The target is chloroplastic biotin--protein ligase 1 (HCS1) from Arabidopsis thaliana: AMESDASCSLVLCGKSSVETEVAKGLKNKNSLKLPDNTKVSLILESEAKNLVKDDDNSFNLSLFMNSIITHRFGRFLIWSPRLSSTHDVVSHNFSELPVGSVCVTDIQFKGRGRTKNVWESPKGCLMYSFTLEMEDGRVVPLIQYVVSLAVTEAVKDVCDKKGLPYIDVKIKWPNDLYVNGLKVGGILCTSTYRSKKFNVSVGVGLNVDNGQPTTCLNAVLKGMAPESNLLKREEILGAFFHKFEKFFDLFMDQGFKSLEELYYRTWLHSEQRVIVEDKVEDQVVQNVVTIQGLTSSGYLLAVGDDNQMYELHPDGNSFDFFKGLVRRKI

The starting design is an 86-residue minibinder: MTIKITFKIESNGLYITVEVTVSDPEEAAEVFRWLLELAEKFGVEKVEIEVRVEENGKTYKFTVKAETPEEALRILEEIIKRVKEL

A model of the two together, with the target as the first chain:
Amino acid sequence: AMESDASCSLVLCGKSSVETEVAKGLKNKNSLKLPDNTKVSLILESEAKNLVKDDDNSFNLSLFMNSIITHRFGRFLIWSPRLSSTHDVVSHNFSELPVGSVCVTDIQFKGRGRTKNVWESPKGCLMYSFTLEMEDGRVVPLIQYVVSLAVTEAVKDVCDKKGLPYIDVKIKWPNDLYVNGLKVGGILCTSTYRSKKFNVSVGVGLNVDNGQPTTCLNAVLKGMAPESNLLKREEILGAFFHKFEKFFDLFMDQGFKSLEELYYRTWLHSEQRVIVEDKVEDQVVQNVVTIQGLTSSGYLLAVGDDNQMYELHPDGNSFDFFKGLVRRKI
Amino acid sequence: MTIKITFKIESNGLYITVEVTVSDPEEAAEVFRWLLELAEKFGVEKVEIEVRVEENGKTYKFTVKAETPEEALRILEEIIKRVKEL
């Protein structure tokens, strides 16, 4: 079939009358666009009852919106049962959407990560993207660390409130989330600078209730407490925005330093010893370093056994933290 | 005159696109210097910048590809000279 015939329905949902009036305006003007000339139909939540009754596992708009206590983030939601990319929705329509808008889908079939391959994200995965603004480009890369922290703290918060055992979600630098050595999530940040502001779009994928391709949070819970209540995507997303808005305010007011201690407690790399390989005069030279934290620019800071400081970069190094080896890229 | 500058940073998990629109070549020069400082902060080794100029109903496009920020700056300064002549 021709891709030019593809269509997409986007359900618009606002927390309050202010956001609902925005949704009506968007629908009346048919203002939202997707790449690849996909035809977009905008549907108000009040009109969408038939979309949700065919699948018990669909994202529950009312459950999510009832959980929202934020003042900025998560108050305007865009949902579709299937999307090519939640990130494309918010990034291509940044100027049309309230800042802090979130797009959620049940199935994503052209998701983006650090690889160039396109894949379909399975149902049960929490797939969302949201927007924010910043003025200082020097700290924009650090936003991905604030988001990582908010995800881990949201999972902790939901587990605690439901009386569930602790799921030890760890942050693998720079933008991955792990449980028991297996990836459960990832974060993608993009930014456009316009009108003296950085327009930041954040995409998050988190394996909450999907069985493939790796593990998920509910599988871990069943292994720990087989008779426990399971996590819901809506609960985690609501908790995420509560934590993120608080952390974002601290970050913007006091810098990442205000969050560092909490971040390092969930960080996979604290005090990790790795071997850094360099090429000197056509010989491989190995130096043992101990990971200390992040530099002010958001790269890895390490100290060698020689007490010299090292800054490690994603583009300049190949990382295998599970084998304890970091190689410089050619 | 409308000058649109597009700079993309793509590195292992970090994607930043900077789009700036300015109305004269001197503002563009300041943006170029700032963009190269940003590239250094993100550890970008190769510089690729697209400059699109609209003047009197005509569109001009320049692409900068450089192996170092210093090389990029020299090319961008030459572009500024050409834009001033439009």

The site on the target includes a strand from Cys189 to Arg194, with Phe198 nearby, and a helical stretch carrying Arg138, Val140, Pro141 and Gln144. Trp173, Pro174 and the segment from Ser296 to Tyr299 also contribute. All structures and binding effects here are computed rather than measured, so they may be mistaken.

## Candidate 1: V18I, E45D

These conservative mutations fall in the binder's second strand and a loop. The starting design has no reliable placement on the target, so neither old residue has assignable contacts. For binding, the pair is predicted to be neutral. Placement remains uncertain, and the starting sequence stays as the working design.

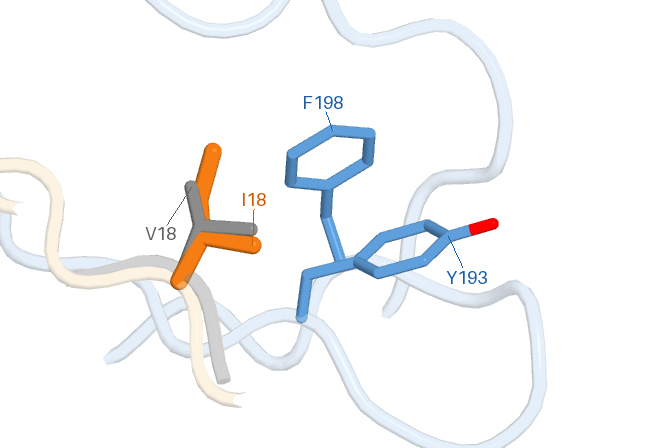
V18I is shown with the old side chain in gray, the new one in orange, and target Tyr193 and Phe198 in blue. Only one of the repeated predictions is pictured each time, with dashes for its possible hydrogen bonds; some don't hold up in repeat predictions, and the text doesn't count them.

## Candidate 2: S11A

This mutation removes a hydroxyl from the binder's first strand, where Ser11 has no established partner. By the model's reckoning, the variant binds as poorly as the working design. It finds no convincing pose and is dropped.

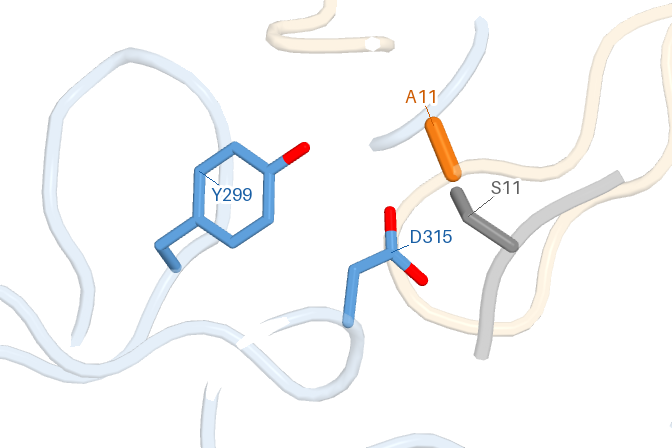
S11A is shown near target Tyr299 and Asp315, with the old binder overlaid on the new pose.

## Candidate 3: K8T, Y15T, T17Y

The binder's first strand loses a lysine, while tyrosine and threonine trade places on the second. None has dependable contacts beforehand. Next to the working design, the variant is predicted to bind just as poorly. Its position is still unresolved, and nothing is kept.

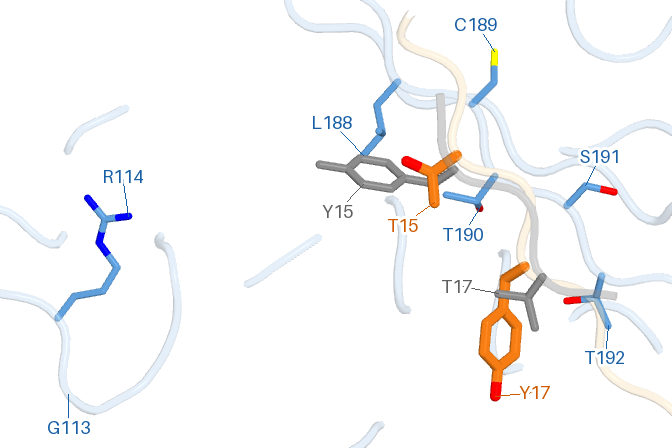
Y15T and T17Y are shown with target Arg114 and Leu188 through Thr192.

## Candidate 4: Y15E, T17E, K41W

Glutamates enter the binder's second strand and tryptophan enters its first helix, all replacing residues without defined contacts. The variant's predicted affinity rises far above that of the working design, which it replaces.

A credible pose appears. Binder Glu15 forms backbone hydrogen bonds with target Ser191, and Glu17 with Ser191 and Tyr193, pairing the strands as in a sheet. Binder Trp41 rests against target Arg138, Ser296 and Ser297 and hydrogen-bonds to the Arg138 backbone. Strand pairing and a bulky helix contact plausibly fix the orientation together, though no single mutation can take the credit.

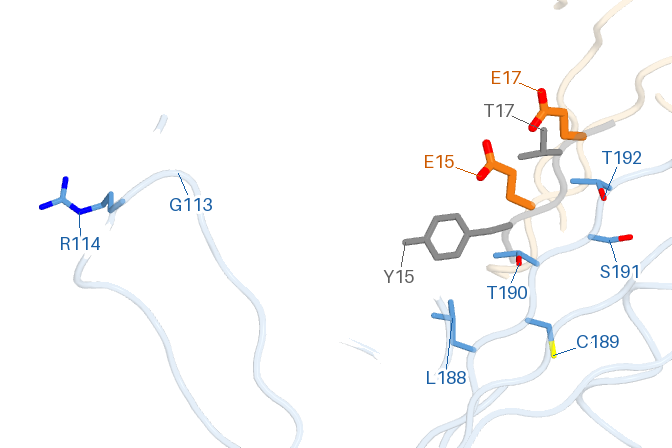
Y15E and T17E are shown with target Arg114 and Leu188 through Thr192.

## Candidate 5: E17V, E19T, W41K

Binder Glu17 and Glu19 pair with the target strand, Glu19 also forms a salt bridge with target Arg194, and Trp41 lies against target Arg138, Ser296 and Ser297. With all three replaced, binding is expected to decrease sharply, so the working design stands. The binder no longer has a trustworthy pose, perhaps because the salt bridge and the aromatic contact disappear together.

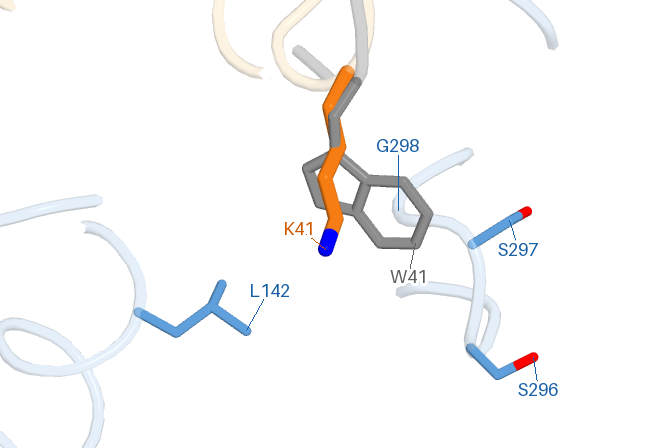
W41K is shown near target Leu142 and Ser296 through Gly298, with the old binder overlaid on the new pose.

## Candidate 6: S11Y, N12L, E15Q, V18W, E19M

Binder Ser11 hydrogen-bonds to target Tyr299, and the loop residue Asn12 to target Gln144, Tyr145 and Gly298. Binder Glu15, Val18 and Glu19 line the target strand. According to the structural model, these mutations greatly decrease binding, and they are discarded.

Binder Tyr11, Leu12 and Trp18 find additional packing, but the bonds to target Tyr145 and Gly298 vanish. Binder Met19 keeps neither the salt bridge nor the backbone bond, and Ile16 and Val20 lose contacts. Added bulk apparently fails to compensate.

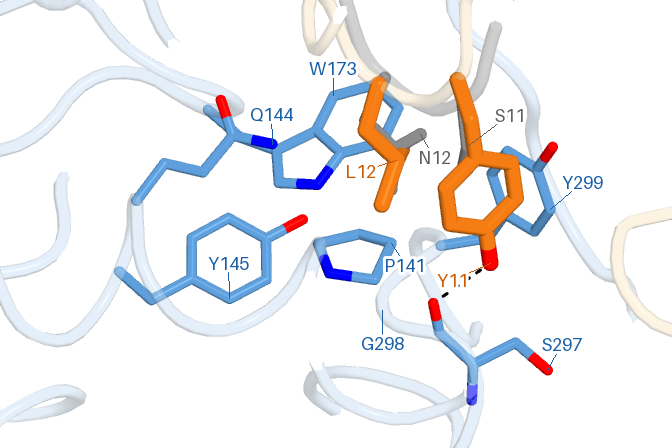
N12L and S11Y are shown with target Pro141, Tyr145, Trp173 and Tyr299.

## Candidate 7: S11A, N12M, G13K, L14M, W41K

Around the turn between the binder's strands, Ser11 and Asn12 supply hydrogen bonds, Gly13 grazes target Cys189, and Leu14 touches target Val140 and Cys189. On the helix, Trp41 leans on target Arg138. For binding, the set is predicted to be beneficial, and it becomes the working design.

Binder Met12 nestles among target Pro141, Trp173 and Ser297 through Tyr299, while Lys13 meets target Pro174. Binder Met14 keeps leucine's partners and adds target Pro141, Ile143, Gln144, Thr190 and Ser191. The flexible methionines may fill this surface well enough to outweigh the hydrogen bonds lost at the turn and the reduced contact of Lys41.

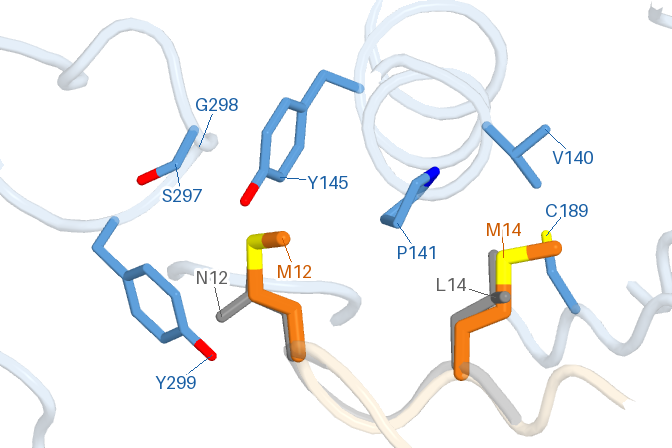
N12M and L14M are shown with target Val140, Pro141, Cys189 and Tyr299.

## Candidate 8: E17V, E19T, K41E

Binder Glu17 and Glu19 run along the target strand, and Lys41 touches target Arg138 and Ser297. By the model's reckoning, this variant is a much weaker binder than the working design, and it is set aside.

Binder Val17 preserves its backbone pairing, but Thr19 only brushes target Tyr193 and the salt bridge is gone. Binder Glu41 retains only target Arg138, while Val20 and Trp34 lose their aromatic partners. Loosening around binder position 19 is a likely contributor.

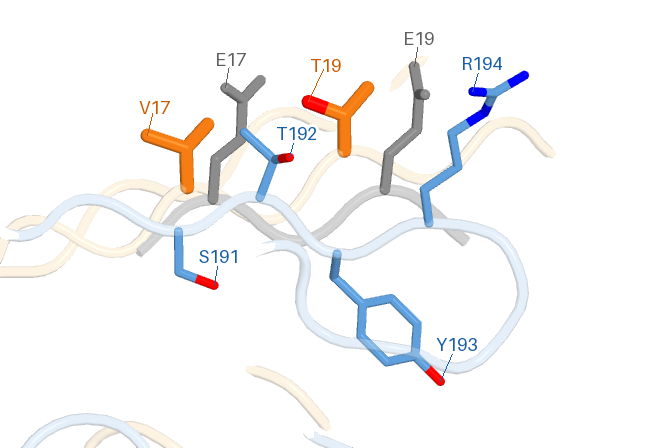
E17V and E19T are shown with target Ser191 through Arg194.

## Candidate 9: M12D, M14L, E15M

Binder Met12 and Met14 cover the surface around target Pro141, and Glu15 pairs with target Ser191. Next to the working design, the variant is predicted to bind far worse and is not kept.

The binder adopts a different pose, with Asp12 by target His313 and close to the like-charged Asp315. Its Leu14 moves to target Trp173, and Met15 makes only glancing contacts. A short, charged side chain probably suits the methionine's largely nonpolar surroundings poorly, although the other mutations may share responsibility.

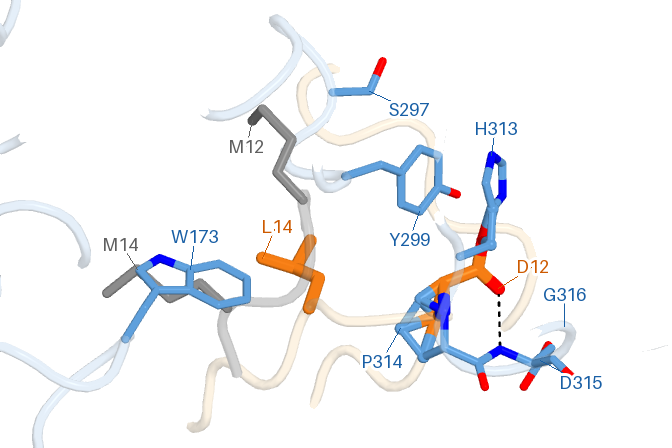
M12D and M14L are shown near target Trp173, His313 and Asp315, with the old binder overlaid on the new pose.

## Candidate 10: E19R

This mutation reverses the charge of binder Glu19, the salt-bridge partner of target Arg194. The variant's computed affinity sinks below that of the working design, so glutamate stays.

Binder Arg19 keeps the backbone bond to target Tyr193 and lies against Thr192 and Arg194, but now two positive charges sit together. Both interface methionines also lose some packing. Replacing attraction with repulsion is the simplest explanation.

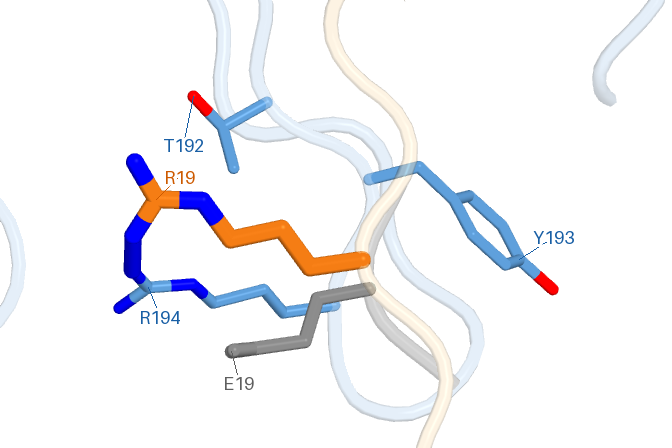
E19R is shown with target Thr192, Tyr193 and Arg194.

## Candidate 11: M1S

The binder's N-terminal Met1 makes no lasting contact with the target. With serine there, binding is expected to decrease relative to the working design, and Met1 is retained.

Ser1 also stays off the interface. Elsewhere, binder Phe42 loses its backbone hydrogen bond to target Tyr299, while binder Ala11, Ile16 and Gly43 gain contacts. These mixed shifts do not clearly explain the result.

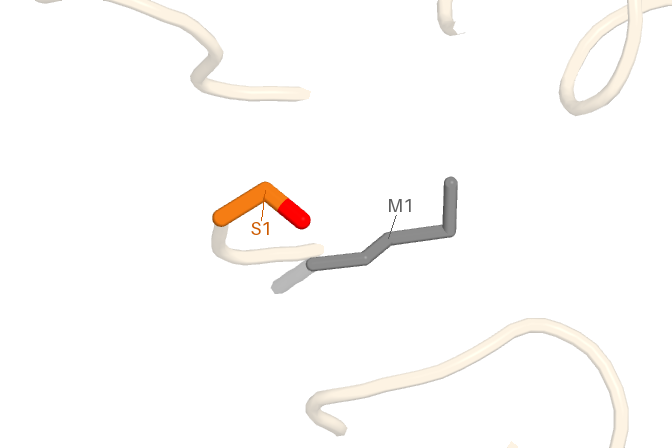
M1S is shown with no target residue near enough to draw.

## Candidate 12: K41W, E67S

Binder Lys41 rests on target Arg138 and Ser297, while Glu67, in a binder loop, has no consistent target partner. According to the structural model, the pair increases binding, and both mutations join the working design.

Binder Trp41 adds packing against target Ser296, hydrogen-bonds to the Arg138 backbone, and bonds to Ser297 through its own backbone. Binder Ile16 regains target Val140, although Met12 leaves Ser297. The indole's broad face and hydrogen-bond donor are the likelier source of the gain, but an effect of E67S cannot be excluded.

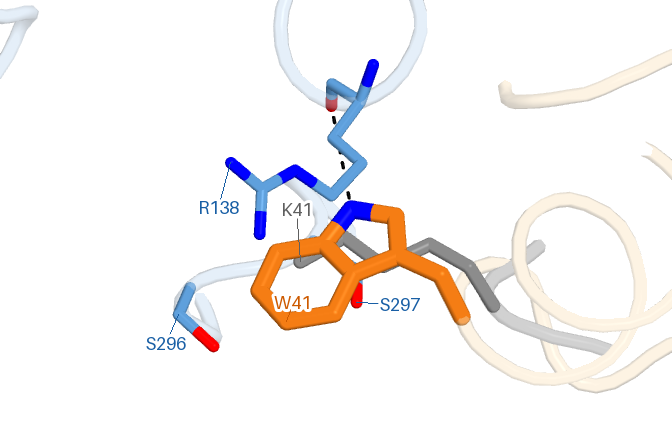
K41W is shown with target Arg138, Ser296 and Ser297.

## Candidate 13: M14I

Binder Met14 spans target Val140, Pro141, Ile143 and Gln144 on the helix and Cys189 and Thr190 on the strand. For binding, M14I is predicted to be detrimental, and it is dropped.

Ile14 reaches only target Pro141, Gln144 and Cys189, and binder Met12 loses target Trp173. New backbone bonds from binder Trp41 and Gly43 apparently do not make up the difference. Isoleucine is hydrophobic too, but shorter and branched, which suggests that reach and flexibility matter here.

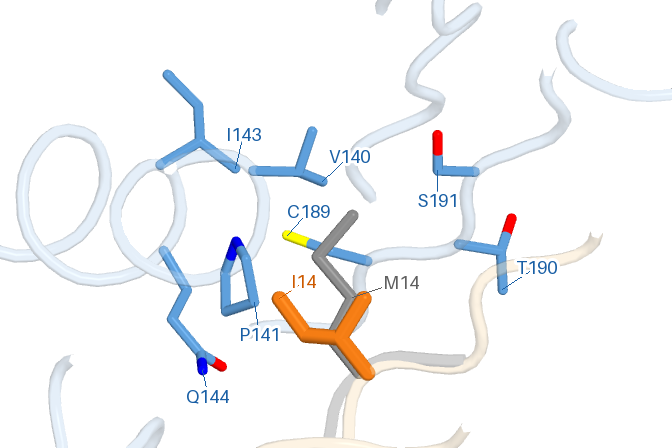
M14I is shown with target Val140, Pro141, Ile143, Gln144 and Cys189 through Ser191.

## Candidate 14: E37L, W41E, S67E

Binder Trp41 engages target Arg138, Ser296 and Ser297, whereas Glu37 on the same helix and Ser67 have no persistent target contacts. By the model's reckoning, the variant is a far weaker binder than the working design and is not adopted.

Binder Leu37 and Glu67 remain off the interface. Glu41 touches only target Arg138, without a salt bridge, and binder Met14, Ile16 and Leu38 lose packing. Exchanging the indole for a small acidic group is the probable cause, though it is not tested alone.

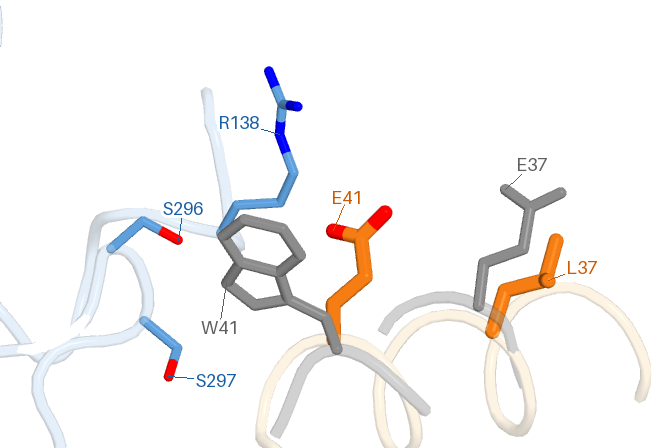
W41E and E37L are shown with target Arg138, Ser296 and Ser297.

## The resulting design

Candidate 12 is the best overall, with far better predicted binding than the start and a confidently modelled interface. It carries S11A, N12M, G13K, L14M, Y15E, T17E, K41W and E67S.

Its sequence is: MTIKITFKIEAMKMEIEVEVTVSDPEEAAEVFRWLLELAEWFGVEKVEIEVRVEENGKTYKFTVKASTPEEALRILEEIIKRVKEL

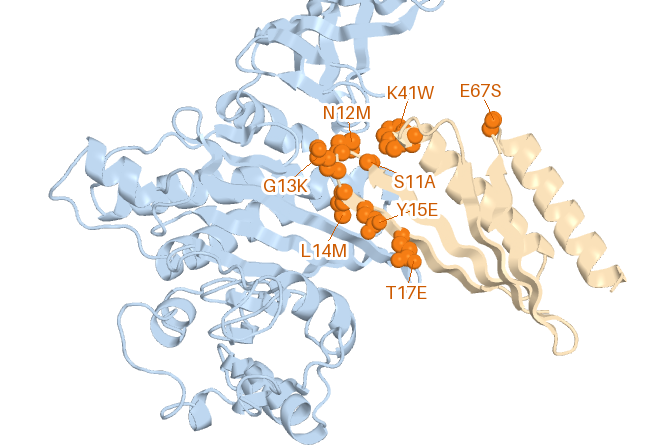
The final complex is shown with the target in pale blue, the binder in pale orange, and side chains that differ from the start as orange spheres.

## What this target wants

The predictions favor a binder strand whose backbone at positions 15, 17 and 19 pairs with target Ser191 and Tyr193. Hydrophobic binder residues Ile16, Val18, Val20 and Trp34 cover target Tyr193 and Phe198, while binder Leu38 and Phe42 meet target Gly137 and Arg138.

Single mutations support an acidic side chain at binder position 19, facing target Arg194, and a long, flexible methionine at 14, between the target's helix and strand. Combined mutations also point to methionine at 12 and tryptophan at 41, though lysine is workable at 41 alongside the methionine-bearing turn.

The predictions argue against arginine at 19, isoleucine at 14 and, for unclear reasons, serine at 1. With less certainty, because other mutations accompany them, they also disfavor neutral replacements for Glu19 and acidic side chains at 12 or 41.